# Nanobody mutants against inhibitor of trypsin and Hageman factor

The target is inhibitor of trypsin and Hageman factor: MTTCPDGKSSWPELVGVHGEAAAAIIERENLNVKAGVVKEGTLVTTDFRCDRVRVWVDSYGIVSMAPKIG

The starting nanobody, numbered sequentially along its chain: EVQLLESGGGLVQPGGSLRLSCAASGRLSGLVALAWFRQAPGKERELVSEIIFGTHLHYADSVKGRFTISRDNSKNTLYLQMNSLKPEDTAVYYCNALILRSSKVPDYWGQGTLVTVSS

A model of the two together, with the target as the first chain:
């Protein structure tokens, strides 16, 4: 059961944006999360966190899928 | 390097309107976003609205439908049209620029302009 605070939880508009810029935008729009850039193919944990946004980027550092809380 | 200068603040009655301006100058290449933040006495600075270059406008829930952000691309000037002002909108309003520099994304702040909404 998700207990995350209400508020913006997904950033589909940031697909195609440079990853570090996207992370900065996410954190200023939701002060309760930390956003981190993750390269495609990186092994990551399968847990769910309300305070985390993974910003998946392609080999050029460009956001490749909509960032979201998790 | 980047300079932001706000203007247009003042005293206004509830229900009134103000238009804030922010003139941006200096090394603006790599501009990602222009934004308005505000800070009321005793509160944390909060994002009011932003323009993400070429793609998207964002508004805080508390100002949706009342505030409109816009820019004049030819003059690097950011505007915030504030309508239906309420006492809770009283704050110092700051202009902010988010700029991509290589792999870093520094931001830059203006000095602020005071908006007071009082009956």
């Amino acid at each position: 059961m998700t207990t995350c605070p209400d508020g913006k939880s997904s950033w589909p508009e940031l697909v195609g944006v440079h990853g570090e810029a996207a992370a900065a935008i996410i954190e200023r729009e939701n002060l309760n999360v930390k956003a981190g850039v993750v390269k495609e193919g990186t092994l990551v944990t399968t847990d769910f966190r309300c305070d985390r946004v993974r910003v998946w980027v392609d080999s050029y550092g460009i956001v490749s899928m909509a960032p979201k809380i998790g | 390097e980047v300079q932001l200068l706000e203007s247009g603040g003042g005293l206004v009655q509830p229900g009134g309107s103000l238009r804030l301006s922010c003139a941006a100058s200096g090394r603006l290449s790599g501009l990602v976003a222009l934004a308005w933040f505000r800070q009321a006495p005793g509160k944390e600075r909060e994002l009011v609205s932003e323009i993400i270059f070429g793609t998207h406008l964002h508004y805080a829930d508390s100002v949706k439908g009342r505030f409109t952000i816009s820019r004049d691309n030819s003059k690097n000037t950011l505007y915030l049209q504030m309508n239906s002002l309420k006492p809770e909108d009283t704050a110092v309003y700051y202009c902010n620029a988010l700029i991509l520099r290589s792999s870093k994304v520094p931001d830059y702040w203006g000095q602020g302009t005071l908006v007071t909404v009082s009956s």

All structures and binding effects described here are computed predictions, not measurements.

## CDR2 and its neighbours

What happens when the binder takes I52R in CDR2 and N96E in CDR3?

The mutant is predicted to weaken binding greatly, so the starting design remains the parent, the best design so far. In the parent, Ile52 rests against target Ile25 and Asn96 hydrogen-bonds to target Arg28. The mutant has no reliable modelled position on the target. Glutamate might seem a natural partner for arginine, but either new charge could be costly to bury.

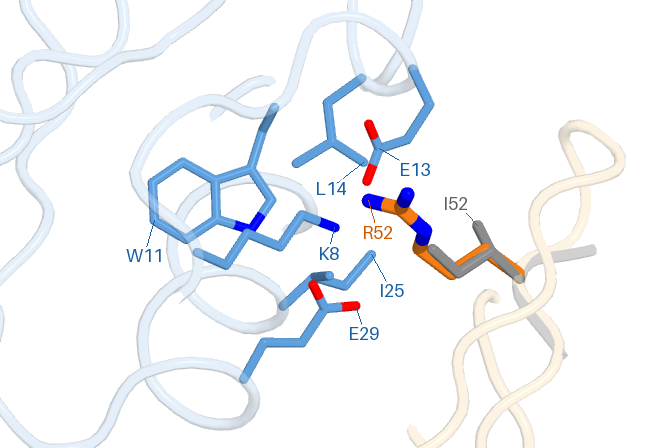
Binder I52R near target Leu14, Ile25 and Glu29, with the old side chain gray, the new one orange and target residues blue. Throughout, dashed lines are the polar contacts of just the one model drawn; a bond that most other predictions lack is treated as absent in the text.

How does the binder fare with A35Y in CDR1 and I52M in CDR2?

It suffers a large predicted loss. The parent's small Ala35 just grazes target Arg28, while Ile52 meets target Ile25, and the mutant cannot be placed with confidence. A tyrosine ring may crowd the space around the arginine, or flexible methionine may fit less well than branched isoleucine.

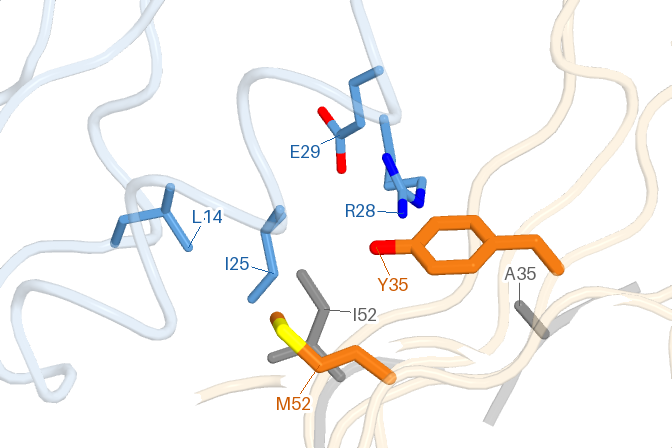
Binder I52M and A35Y with target Leu14, Ile25, Arg28 and Glu29.

What about F53N in CDR2 together with L100D in CDR3?

This pair is predicted to weaken binding. Binder Phe53 has no lasting contact, and Asn53 only brushes target Val17, His18 and Ala21. Leu100 lies against target His18, a contact that Asp100 gives up here. The binder also shifts: its Val32 gains target Ile25 and its Ile52 gains target Val17, but its Leu47 and Glu50 slip off target Glu29. The new contacts apparently do not repay the lost ones.

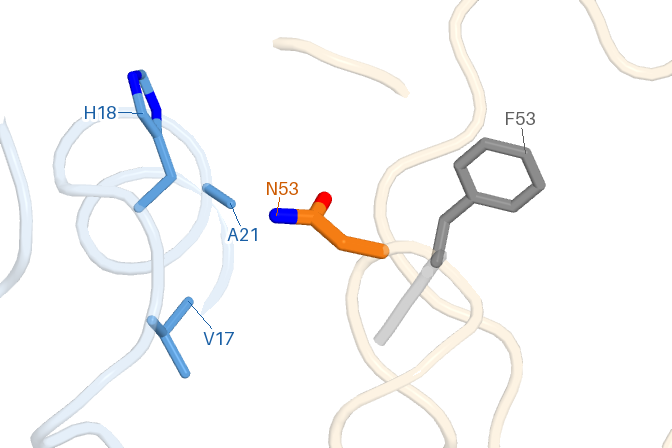
Binder F53N beside target Val17, His18 and Ala21.

What does A35Y do alongside H58W in CDR2?

The result is a large predicted loss. In the parent, His58 sits against target Glu29 and Ala35 lies at the edge of target Arg28. No dependable arrangement emerges for the mutant. Both replacements add bulk beside the same stretch of target helix, so crowding is a plausible cause.

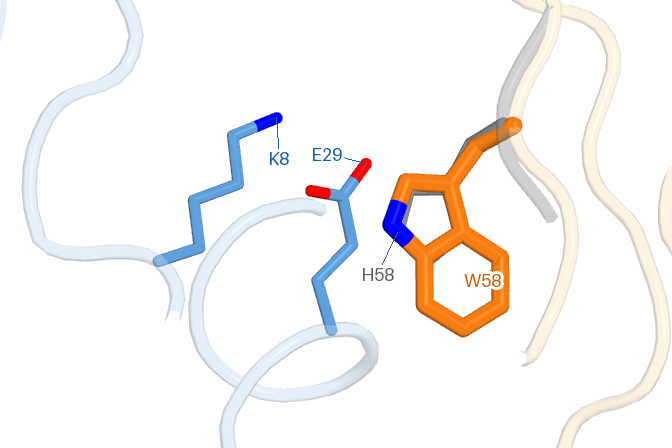
Binder H58W with target Lys8 and Glu29.

## CDR3 and the surroundings of target Arg28

How do the adjacent CDR3 replacements I99F and L100D behave?

They are predicted to weaken binding sharply. Binder Ile99 makes no sustained contact, whereas Leu100 leans on target His18. The mutant's placement is too uncertain to show new contacts. A residue that misses the target can still shape its loop, so the phenylalanine may matter as well as the new charge.

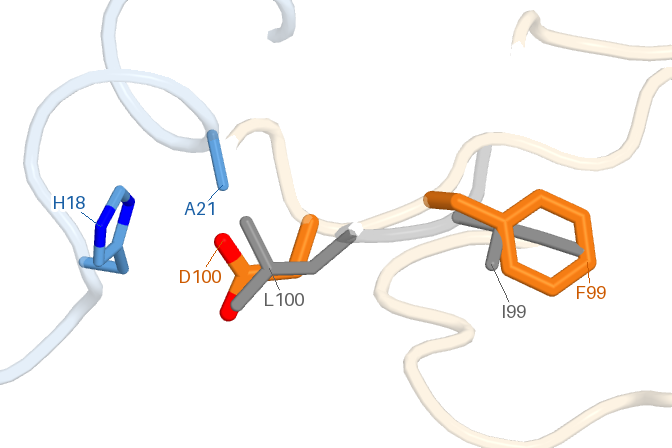
Binder L100D and I99F near target His18 and Ala21.

What follows from L98A and V105I, both in CDR3?

A large predicted loss follows. The parent's Leu98 covers target Ala24 and Arg28, and its Val105 meets target Glu20 and Ala21, all along one helix. The mutant finds no convincing fit. Alanine may leave a gap, and the longer isoleucine may hold the loop away from the helix.

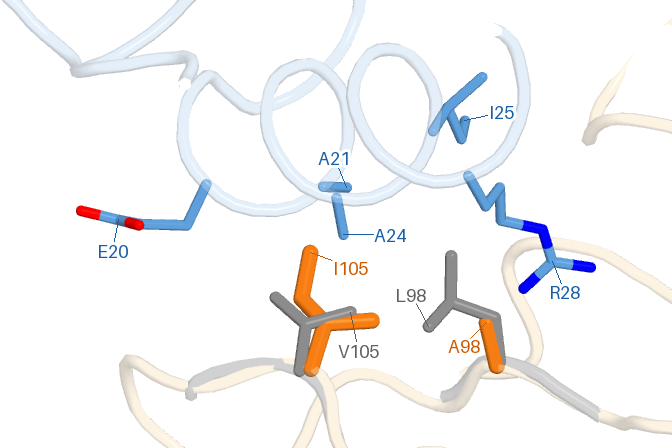
Binder V105I and L98A along target Glu20, Ala21, Ala24, Ile25 and Arg28.

And if CDR3 carries N96W and S102Q?

Binding is predicted to weaken greatly. Binder Asn96 hydrogen-bonds to target Arg28, while Ser102 only skims target His18. The mutant's contacts cannot be assigned reliably. Tryptophan is the likelier cause, since it is bulky and has no side-chain oxygen to accept a hydrogen bond from arginine, but it is not tested alone.

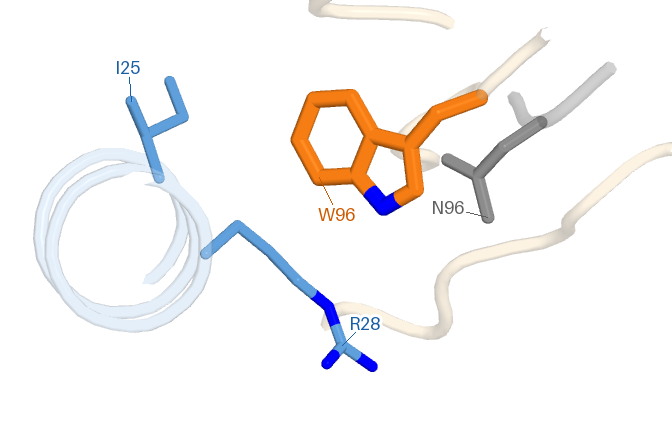
Binder N96W with target Ile25 and Arg28.

What is the effect of E50H in CDR2 with V105F in CDR3?

The predicted loss is again large. The parent's Glu50 forms a salt bridge with target Arg28, despite lying against the like-charged target Glu29, and its Val105 fits against target Glu20 and Ala21. No trustworthy complex is modelled for the mutant. Histidine removes the bridge's negative charge, and phenylalanine may be too large for the valine's place.

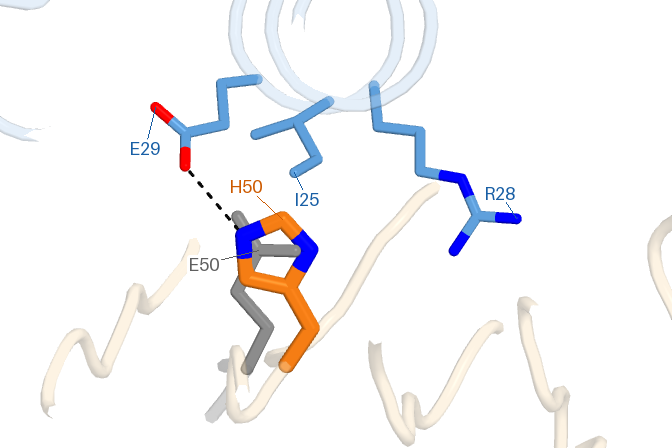
Binder E50H near target Ile25, Arg28 and Glu29.

How do two smaller CDR3 residues, from N96S and S102G, compare with the parent's?

They bring a predicted loss. Binder Ser96 still hydrogen-bonds to target Arg28, and Gly102 grazes target His18 as the serine does, so the contacts do not explain the result. None of the replacements so far is carried forward.

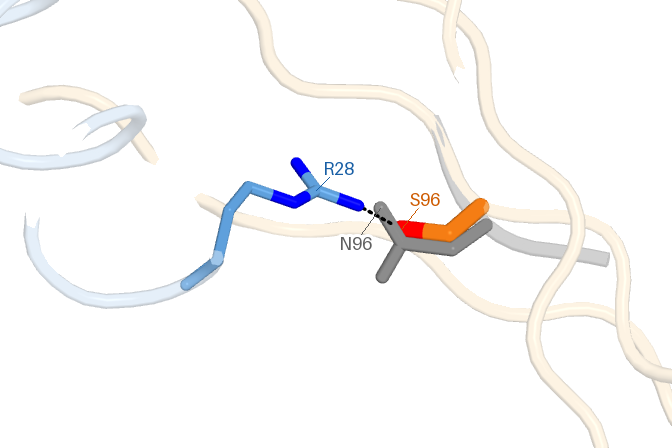
Binder N96S beside target Arg28.

## The loops facing target Val17 to Ile25

What comes of F53L in CDR2 and D107Q in CDR3?

The pair is predicted to strengthen binding, and this mutant becomes the parent. Neither Phe53 nor Asp107 holds a consistent contact with the target. Binder Leu53 now settles against target Val17, a good match of aliphatic side chains, and Gln107 lightly touches target Arg28. The added nonpolar contact could explain the gain, though the two replacements cannot be credited separately.

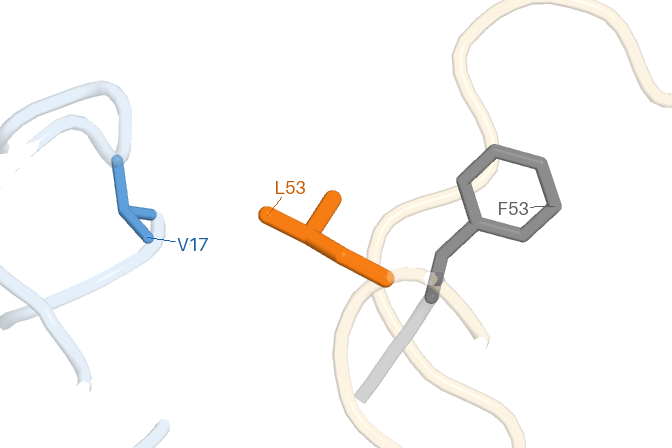
Binder F53L with target Val17.

On this parent, what do I52V in CDR2 and L98H in CDR3 do?

They produce a large predicted loss. Binder Ile52 and Leu98 both touch target Ile25, and Leu98 also reaches target Ala24 and Arg28. The mutant has no well-defined position. Shortening one side chain and making the other polar probably erodes the nonpolar cover over this helix.

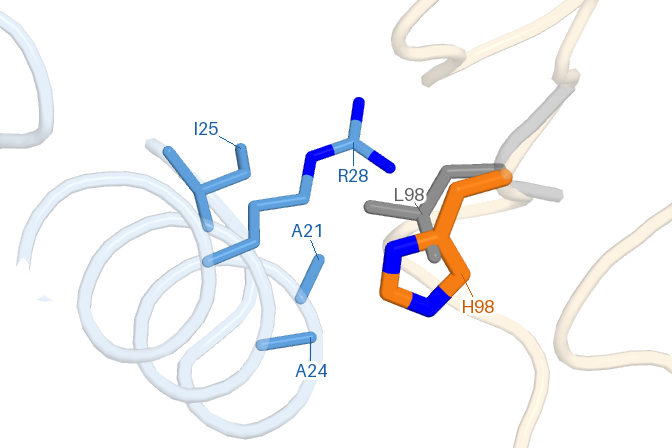
Binder L98H near target Ala21, Ala24, Ile25 and Arg28.

What happens when L100D is paired with S103G in CDR3?

There is a predicted gain, and both replacements join F53L and D107Q in the parent. Binder Asp100 keeps the leucine's contact with target His18, and Gly103, like the serine, only brushes target Glu20. Binder Leu98 trades target Ile25 for Ala21.

Aspartate can suit a neighbouring histidine, and glycine may let the loop adjust. However, L100D also appears in two earlier mutants with predicted losses, so any benefit from it may depend on the surrounding sequence.

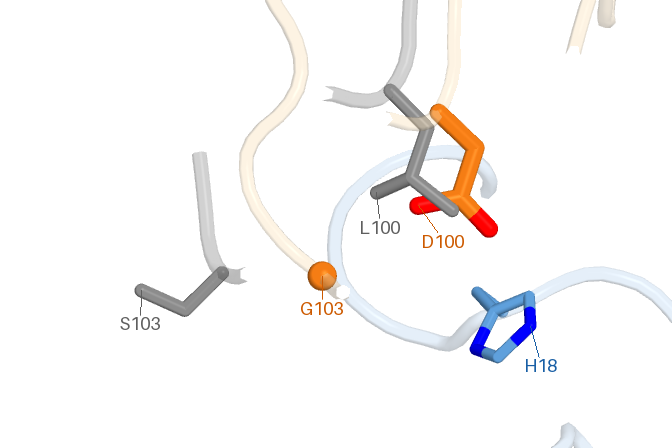
Binder L100D and S103G with target His18.

## CDR2 beside target Glu29

How does CDR2 respond to I52L and H58F?

Binding is predicted to weaken greatly. Binder Leu52 keeps the isoleucine's contacts with target Leu14 and Ile25 and adds Glu13. Binder Phe58 keeps the histidine's contact with target Glu29 and adds Lys8. These wider contacts do not account for the loss. One possibility is that nonpolar side chains screen charged target residues from water without offering a polar partner.

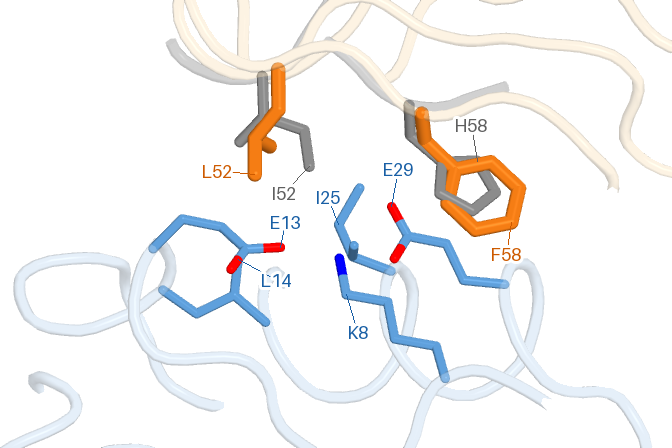
Binder I52L and H58F among target Lys8, Glu13, Leu14, Ile25 and Glu29.

What does the charge reversal E50R in CDR2 do together with L98T in CDR3?

This mutant shows a large predicted loss. The parent's Glu50 pairs with target Arg28, and its Leu98 rests on target Ala21. Arginine could in principle favor target Glu29, but no reliable complex emerges. As with E50H, losing the salt bridge is a likely cost, here perhaps compounded by repulsion from target Arg28 and by the shorter, more polar threonine.

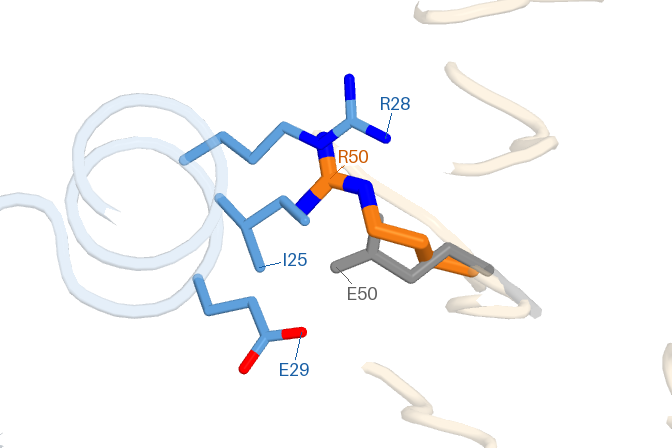
Binder E50R near target Ile25, Arg28 and Glu29.

What about H58Y in CDR2 with D100S in CDR3?

These replacements are predicted to weaken binding severely. Binder His58 lies against target Glu29 and Asp100 against target His18, while the mutant's contacts remain uncertain. Tryptophan, phenylalanine and tyrosine at binder position 58 all accompany large losses. This suggests a preference for the smaller histidine, although each comes with another replacement.

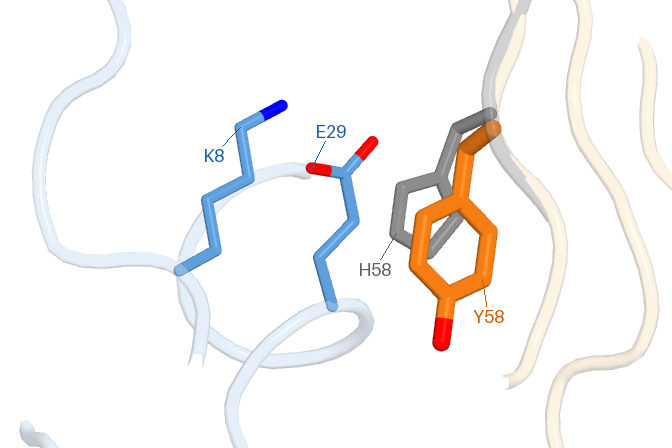
Binder H58Y with target Lys8 and Glu29.

## CDR1 over target Ala21

How do V32W in CDR1 and D100T in CDR3 affect the parent?

They give a predicted loss, and the parent is kept. Binder Val32 meets target Ala21, and the larger Trp32 extends to target Val17 and His18 as well. Thr100, however, loses the aspartate's contact with that histidine. Binder Leu98 moves from target Ala21 to Ile25 and Arg28, and the parent's hydrogen bonds from His56 to target Glu13 and from Gln107 to target Arg28 disappear. The extra packing may come at the expense of these polar contacts.

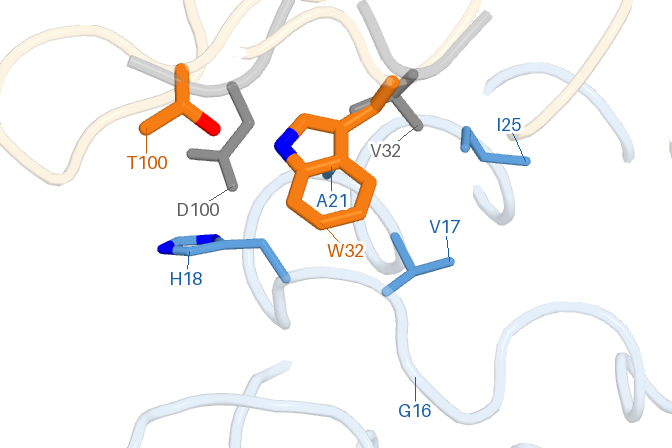
Binder V32W and D100T near target Val17, His18, Ala21 and Ile25.

## The interface as a whole

The best design overall carries F53L, L100D, S103G and D107Q: EVQLLESGGGLVQPGGSLRLSCAASGRLSGLVALAWFRQAPGKERELVSEIILGTHLHYADSVKGRFTISRDNSKNTLYLQMNSLKPEDTAVYYCNALIDRSGKVPQYWGQGTLVTVSS

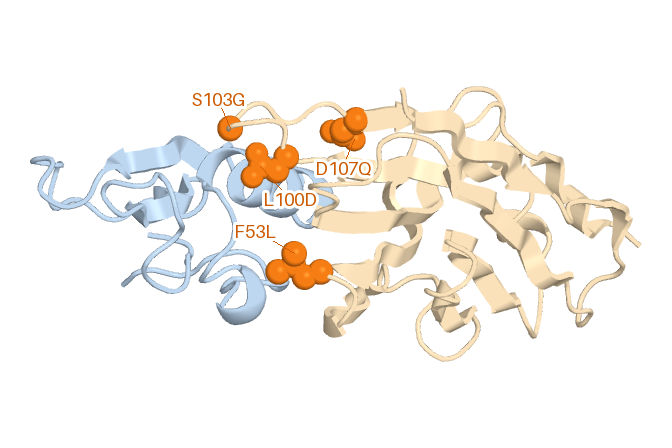
The final complex, with the target pale blue, the binder pale orange and side chains that differ from the start as orange spheres.

This design shows a large predicted gain over the start, and its interface is modelled with moderate confidence. Because every mutant changes two positions, the preferences of single positions are inferences.

The predictions favor a binder that surrounds target Arg28. Binder Glu50 supplies the negative charge for a salt bridge, the amides of Asn96 and Gln107 make hydrogen bonds, and framework Phe37 and Leu47 pack alongside. Nearby, they favor medium-sized aliphatic side chains: binder Ile52 on target Leu14 and Ile25, Leu53 on target Val17, and Val32, Leu98 and Val105 around target Ala21. Polar residues suit the remaining contacts, with binder His56 at target Glu13, His58 at target Glu29, and Asp100, accompanied by Gly103, at target His18.

The predictions disfavor mutants that remove the binder's acid at position 50, put larger aromatic rings at 32, 35, 58, 96 or 105, or make Leu98 smaller or polar. Even conservative replacements of Ile52 accompany large predicted losses. Added contact alone is a poor guide, and the predicted gains come from adjusting the loops while leaving binder Glu50, Ile52, Asn96 and Leu98 unchanged.